Designing a minibinder against an ASCH domain-containing protein

The surface that the binder covers on this ASCH domain-containing protein is made mostly of loops. One runs through proline, glycine and small hydrophobic residues into a strand bearing a tryptophan, while neighboring loops add serine, threonine and lysine.

The target sequence is: MDRGLVIDTPYIDRILSGIKTWEMRSTATKIRGRIALIRKGSGTVIGTAELVDCLGPFTDAQMMANQEKHRIELERIRSGQVAKWRYAWVVRDAHLLPAPVLYVHRPGAVIWVTLDDKVQQTLGER

The starting binder, a helical protein of 66 residues, is: QTEEELERESKEALRKLLKEVGGLDASDVDPDSPKFQEFLAEFKRRNPGFVVDEDDAMEMLLEILQ

Predicted starting complex, target first:
């Protein structure tokens, strides 16, 4: 598991609880498999999940029809506040780590963080 | 440095390269575009301290170009 996905509060918590399975993004992704989950701004990996699919792009009607998966409020969809988020990165099997794991955030990493060997080893032991 | 400062630094580096090489527009921001792949390769070459995924580059470039 060599990558972490940066997700803001509270959306990362909804993924970890299992109530959110669609992480909505502005571009498609070809990345698949087990990923770390990084709370934006925390400097830590807090969980893991399986990235299993990428769907879209969606219309507003399709976004509204799938609210139970992405958990975005209807008003935000209707108002255009989230208009650029048309791709669903589908996650499942989210797990909270026993304790947060520090990682190094390098320039160029906004969505994806490449995890160094120490972090990968620590996540493998947990 | 904060994550916000690092993001700003990354976008500035992308803008600088766009200005220097030109010829890349929003329609080229695609993993299957040779123009995009060549641009990303040059970006990595000029900025070896950056660890950038193609998904990050696409996101930042679309924000800059749109």
């Amino acid at each position: 598991m060599d990558r972490g996905l940066v997700i803001d509060t509270p959306y990362i918590d909804r993924i970890l609880s299992g109530i959110k399975t669609w992480e909505m993004r502005s571009t498609a992704t070809k990345i698949r498999g087990r990923i770390a989950l990084i709370r934006k701004g925390s400097g830590t990996v807090i969980g893991t999940a399986e990235l299993v699919d990428c769907l879209g792009p969606f219309t507003d009607a399709q976004m509204m029809a799938n609210q139970e998966k992405h958990r975005i409020e209807l008003e935000r969809i209707r108002s255009g506040q989230v208009a650029k988020w048309r791709y669903a990165w589908v996650v499942r099997d989210a797990h909270l780590l026993p304790a947060p794991v520090l990682y190094v955030h390098r320039p160029g990493a906004v969505i994806w963080v490449t995890l160094d060997d120490k972090v990968q080893q620590t996540l493998g032991e947990r | 440095q904060t994550e916000e400062e690092l993001e700003r630094e990354s976008k500035e580096a992308l803008r600088k390269l766009l200005k220097e090489v030109g010829g890349l527009d929003a329609s080229d921001v695609d993993p299957d575009s040779p123009k995009f792949q060549e641009f990303l390769a040059e970006f990595k070459r000029r900025n070896p301290g950056f660890v950038v995924d193609e998904d990050d580059a696409m996101e930042m470039l679309l924000e800059i170009l749109q």

All structures and changes in binding described here are computed, and none has been measured. Each design is made from the best so far, the incumbent, and compared with it. Substitutions are always in the binder, and the residues they contact belong to the target.

The first design combines Glu9→Ile in helix 1 with Asp56→Asn in helix 3. Glu9 only grazes target Pro107, whereas Asp56 hydrogen-bonds to the backbone of Val110, Ile111 and Trp112. Predicted affinity is higher, and this becomes the incumbent. Ile9 makes no steady contact, but Asn56 keeps the hydrogen bonds and now lies against Gly108, Ala109, Val110 and Trp112. A neutral amide, which both donates and accepts hydrogen bonds, probably suits this backbone better than a carboxylate, although the substitutions are not tested separately.

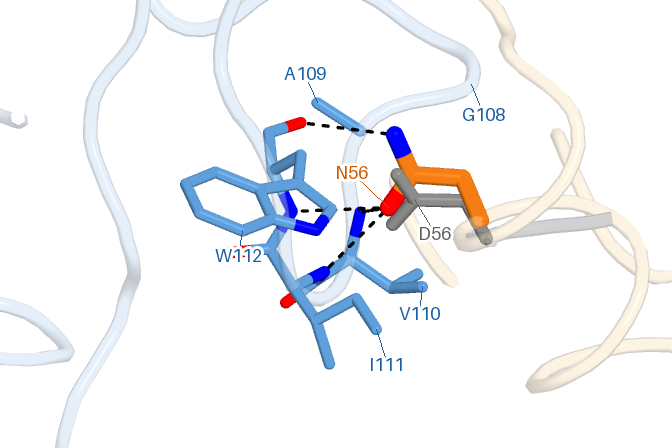
Asp56→Asn beside target Gly108 to Trp112, with the old side chain gray, the new one orange and target residues blue. Each close-up shows one of several predicted models, with close polar atoms joined by dashes; the description keeps to bonds found in a majority of the models.

Next come two loop substitutions, Pro31→Gln and Val51→Asp. Pro31 brushes target Lys30; Val51 rests on Arg106 and Thr114 and pairs its backbone with that of Pro107. The calculation favors this design, and both substitutions are carried forward. Gln31 settles against Lys30. Asp51 adds hydrogen bonds to the side chain and backbone of Thr114 and a backbone pairing with Ala109, while binder Asn56 gains a bond to Gly108. The richer polar network at position 51 is the likelier explanation.

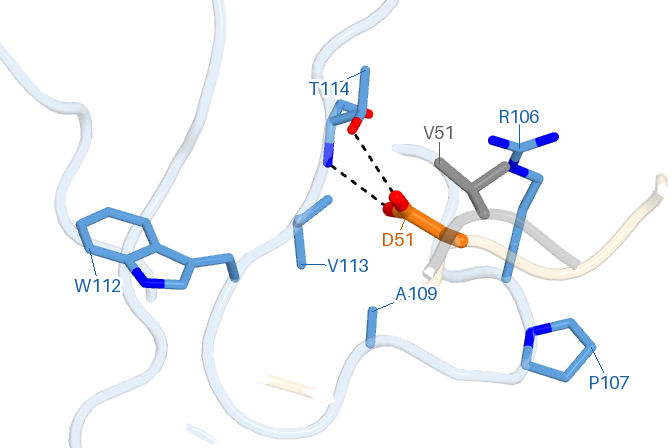
Val51→Asp with target Arg106, Pro107, Ala109 and Thr114.

Asp25→Lys changes a loop residue with no steady target contact, and Met60→Leu changes a helix 3 residue lying on target Gly108 and Val110. Together they leave predicted binding about the same, so the incumbent stays. Lys25 finds no partner, and leucine covers the same residues as methionine, apparently serving equally well.

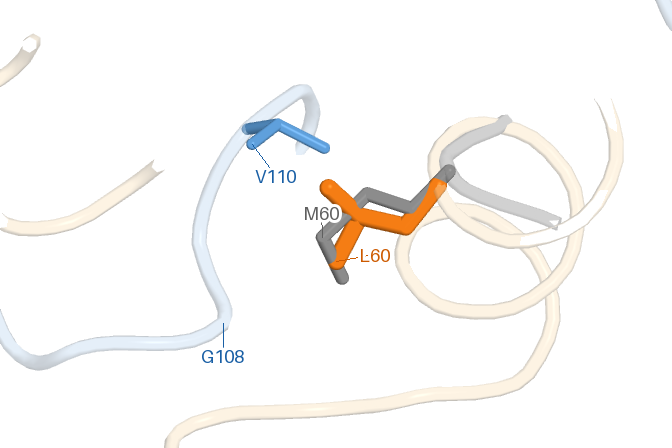
Met60→Leu with target Gly108 and Val110.

Another design pairs Ser10→Asn in helix 1 with Asn56→Asp. Ser10 hydrogen-bonds to the backbone of target Gly108, and Asn56 engages the stretch from Gly108 to Trp112. Predicted binding is much weaker. Asn10 preserves its bond, but Asp56 loses the one to Gly108, and binder Glu3 loses contact with Tyr103 and His105. Aspartate cannot donate to a backbone carbonyl, which suggests again that the amide matters, though Asn10 may share the cost.

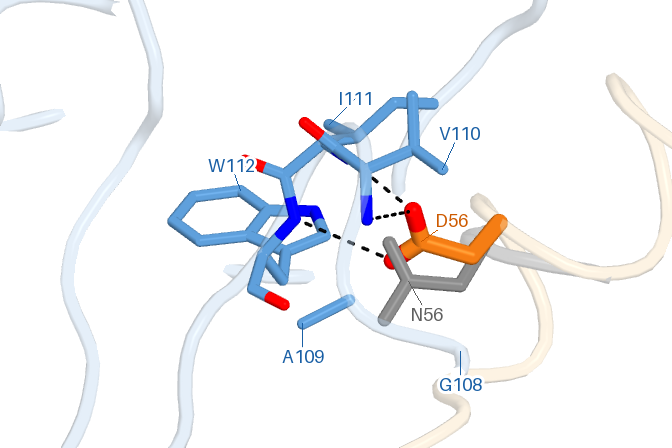
Asn56→Asp with target Gly108 to Trp112.

Ser10→Thr and Met60→Leu alter the serine bonded to target Gly108 and the methionine covering Gly108 and Val110. The calculation shows no real preference, and neither is kept. Thr10 retains the bond and adds packing against Gly108, while Leu60 touches only Val110. These conservative changes seem merely to redistribute contact.

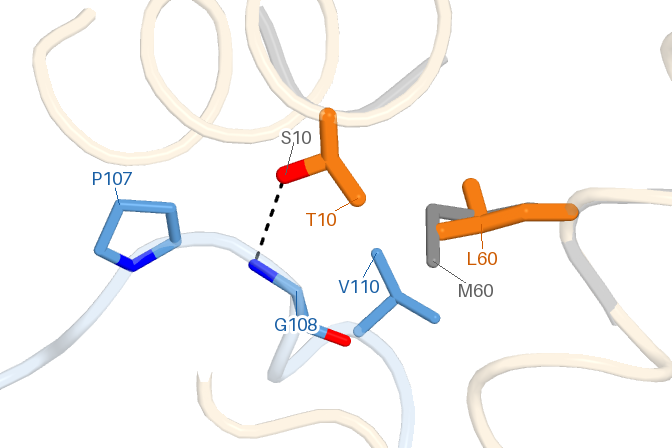
Ser10→Thr and Met60→Leu with target Pro107, Gly108 and Val110.

Glu3→Gln and Asp32→Trp each replace an acid. Glu3, in helix 1, hydrogen-bonds to target Tyr103 and the Gly41 backbone and leans on His105; Asp32, in a loop, forms a salt bridge with Lys30. The pair is disfavored by the calculation. Gln3 keeps the Gly41 bond but loses Tyr103, and Trp32 simply rests against Lys30. Either lost polar interaction could contribute.

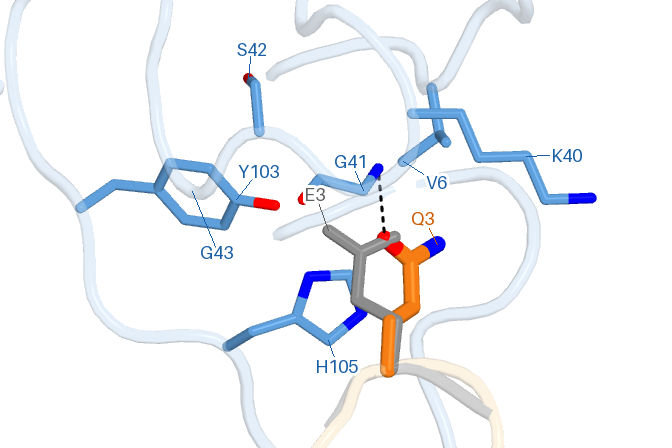
Glu3→Gln with target Gly41, Tyr103 and His105.

Ser10→Thr now appears with Gln31→Met, at positions that contact target Gly108 and Lys30 respectively. Predicted affinity is essentially unchanged, and the incumbent stands. Thr10 again keeps the backbone bond, and Met31 reaches Thr29 as well as Lys30. Extra contact with this polar loop appears to be worth little.

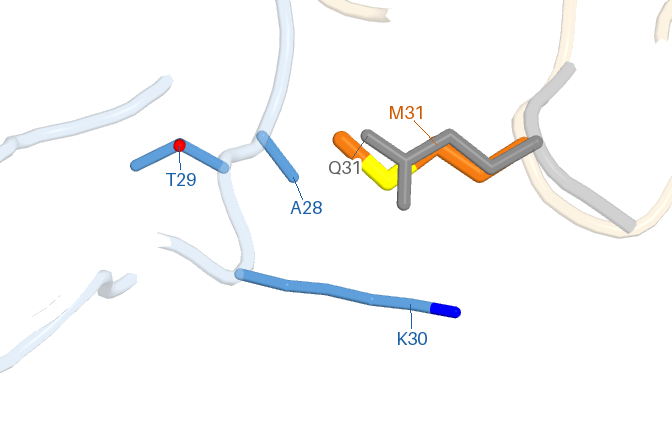
Gln31→Met with target Ala28, Thr29 and Lys30.

Gly49→Trp and Phe50→Met change adjacent loop residues. Gly49 skims target Arg106 and Pro107, and Phe50 sits on Pro107. This design comes out level in the calculation and is not adopted. Trp49 hydrogen-bonds to Arg106 through its backbone, which needs no indole, and Met50 maintains the proline contact, suggesting that an aromatic ring is dispensable there.

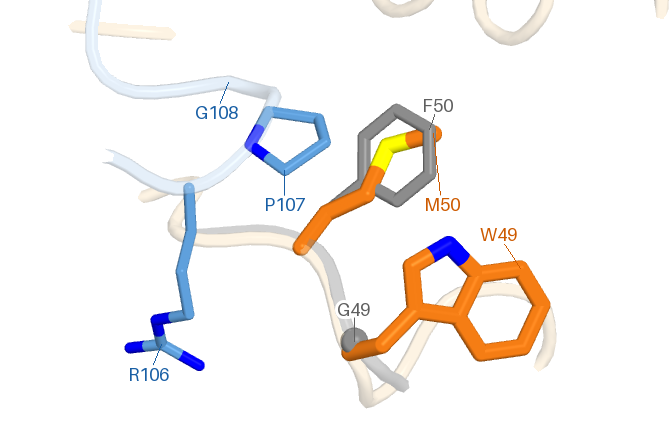
Gly49→Trp and Phe50→Met with target Arg106, Pro107 and Gly108.

Consider Asp51→Val with Met58→Leu. Asp51 bonds to target Pro107, Ala109 and Thr114, while Met58 in helix 3 touches Thr27. Predicted affinity is far lower. Val51 retains the Pro107 pairing and some packing, but the bonds to Ala109 and Thr114 disappear. Leu58 largely withdraws from Thr27, which binder Leu62 now contacts. The likely main cost is that valine has no side-chain oxygen to offer Thr114.

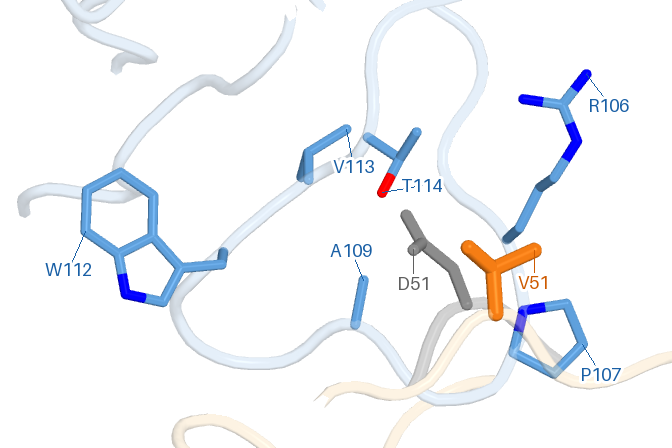
Asp51→Val with target Arg106, Pro107, Ala109 and Thr114.

Within helix 1, Glu3→Ser accompanies Leu6→Tyr. Glu3 spans target Gly41, Tyr103 and His105, and Leu6 lies on His105 and Pro107. The calculation strongly disfavors the result. Ser3 makes only glancing contact, presumably being too short to reach the hydrogen-bonding partners of glutamate. Tyr6 adds contact with Arg106, but whether its bulk helps or hurts cannot be separated out.

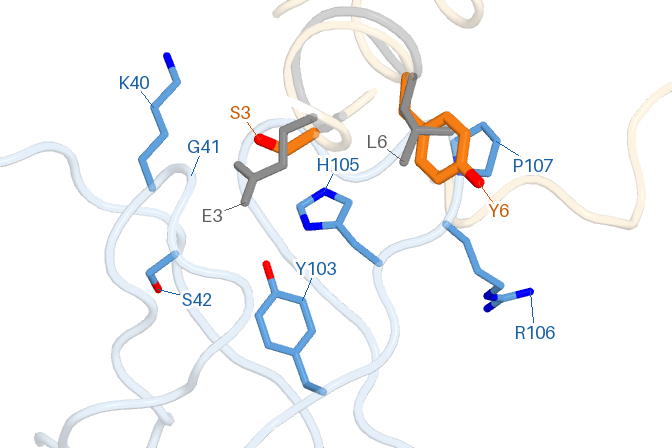
Glu3→Ser and Leu6→Tyr with target Gly41, Tyr103 and His105 to Pro107.

Glu3→Lys and Asp51→Ala replace the acid bonded to target Gly41 and Tyr103 and the acid bonded to Thr114. Much weaker binding is predicted. Lys3 keeps only the His105 contact, and Ala51 only the backbone pairing with Pro107. Neither new side chain can accept a hydrogen bond, which plausibly explains the loss, though the share of each is unknown.

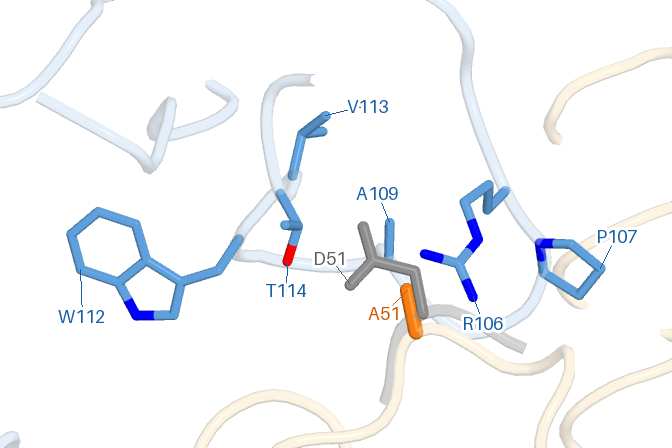
Asp51→Ala with target Arg106, Pro107, Ala109 and Thr114.

Ser10→Phe is tried with Gly49→Gln. The serine bonds to target Gly108, and the glycine hardly meets Arg106 and Pro107. Predicted binding holds about steady, leaving the incumbent in place. Phe10 trades the hydrogen bond for packing against Gly108 and Val110, both of which binder Met60 gives up, and Gln49 stays marginal. The ring may be taking over the role of the methionine.

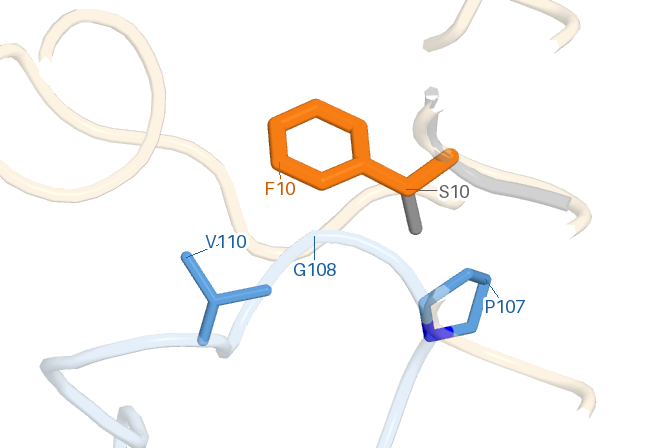
Ser10→Phe with target Pro107, Gly108 and Val110.

In the design with Asp25→Glu and Gln31→Pro, only the glutamine starts with a steady partner, target Lys30. There is little change in predicted affinity, and the pair is set aside. Glu25 remains unengaged and Pro31 scarcely reaches Lys30. Binder Asp32 loses its salt bridge while Asp53 gains one with target Arg3, so the Lys30 contacts seem minor or replaceable. This also points to Asp51 as the source of the second design's gain.

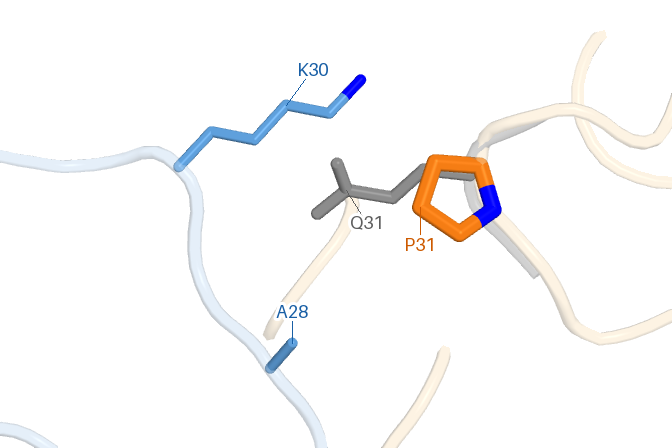
Gln31→Pro with target Ala28 and Lys30.

Glu38→Arg and Met60→Lys both introduce positive charge. Glu38 in helix 2 has no lasting target contact, whereas Met60 covers Gly108 and Val110. Predicted affinity is lower. Arg38 makes no steady contact either, Lys60 touches only Val110, and binder Glu7 loses its contact with that valine. A charge beside a hydrophobic side chain is a plausible cause, though an indirect effect of Arg38 remains possible.

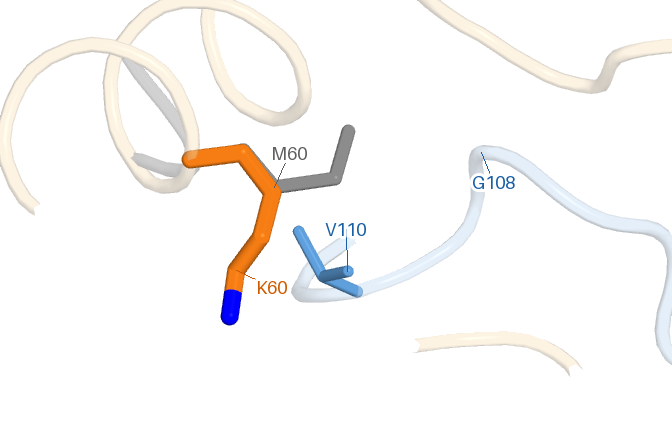
Met60→Lys with target Gly108 and Val110.

Gln31→Glu and Asn56→Leu replace two amides, one against target Lys30 and the other bonded to the backbone of Gly108, Val110, Ile111 and Trp112. The design is heavily disfavored by the calculation. Glu31 gains a salt bridge with Lys30, but Leu56, while still touching the loop, makes none of the hydrogen bonds. Covering polar backbone groups without giving them partners is probably costly.

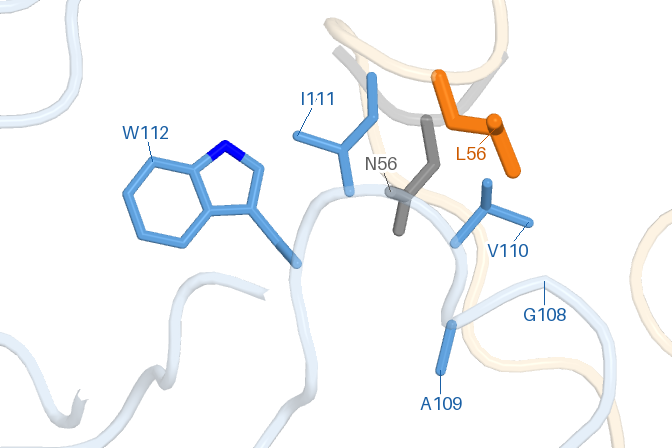
Asn56→Leu with target Gly108 to Trp112.

Glu3→Trp enlarges the residue bonded to target Gly41 and Tyr103, and Met60→Gly removes the side chain over Gly108 and Val110. Predicted binding is weaker. Trp3 spreads across target Val6, Lys40, His105 and Val110 without the old hydrogen bonds, and Gly60 has no steady contact. The new packing apparently fails to repay these losses, and glycine may also loosen helix 3.

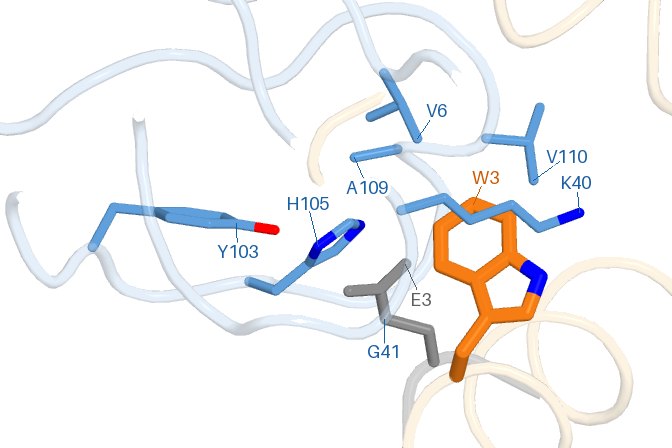
Glu3→Trp with target Val6, Lys40, Tyr103, His105 and Val110.

Gly49→Glu is combined with Asp55→Val. Gly49 lies at the fringe of target Arg106 and Pro107, while Asp55 in helix 3 hydrogen-bonds to Thr29 and Trp112. The calculation rates the design about equal to the incumbent, which is retained. Glu49 bonds to Arg106 through its backbone, and Val55 nestles against Trp89, Ile111 and Trp112, while the contacts with Lys30 lapse. Hydrophobic packing may compensate for the lost hydrogen bonds.

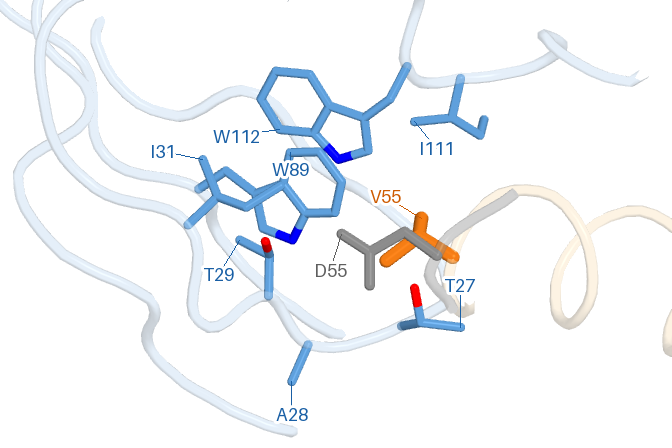
Asp55→Val with target Thr29, Trp89, Ile111 and Trp112.

The best design overall is therefore the second, carrying Glu9→Ile, Pro31→Gln, Val51→Asp and Asp56→Asn. Its predicted binding is far stronger than that of the starting binder, and its interface is modelled with confidence.

Its sequence is: QTEEELERISKEALRKLLKEVGGLDASDVDQDSPKFQEFLAEFKRRNPGFDVDEDNAMEMLLEILQ

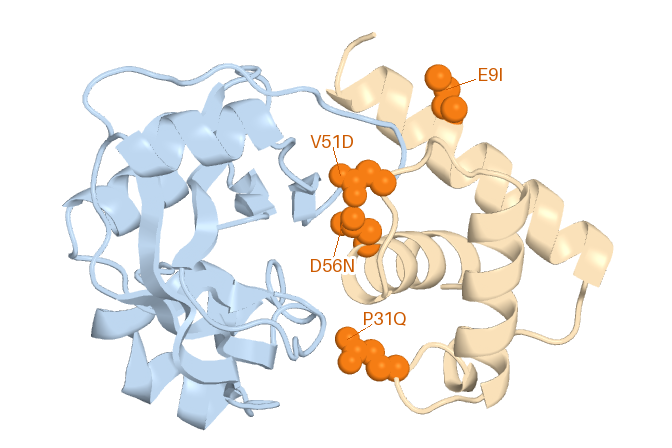
The whole final complex, with the target pale blue, the binder pale orange and side chains that differ from the start as orange spheres.

The predictions favor a binder that satisfies the polar groups of the target from Pro107 to Thr114, especially along the backbone. Binder position 56 does best with the small amide of asparagine, and position 51 with an aspartate that bonds to Thr114. At position 3 they favor glutamate, long enough to reach target Gly41 and Tyr103. Every design that replaces one of these residues has lower predicted affinity, although each also carries a second substitution.

Around this core the predictions are more permissive. Binder position 60 accepts methionine or leucine against target Val110, and position 50 phenylalanine or methionine against Pro107. Positions 10, 31 and 55 tolerate polar or hydrophobic residues, and changes at 25 and 49 make little difference. The choices to avoid, by these calculations, are aspartate or leucine at 56, valine or alanine at 51, loss of the acid at 3, and probably lysine or glycine at 60. Added packing or a new peripheral salt bridge is not predicted to make up for losing the central hydrogen bonds.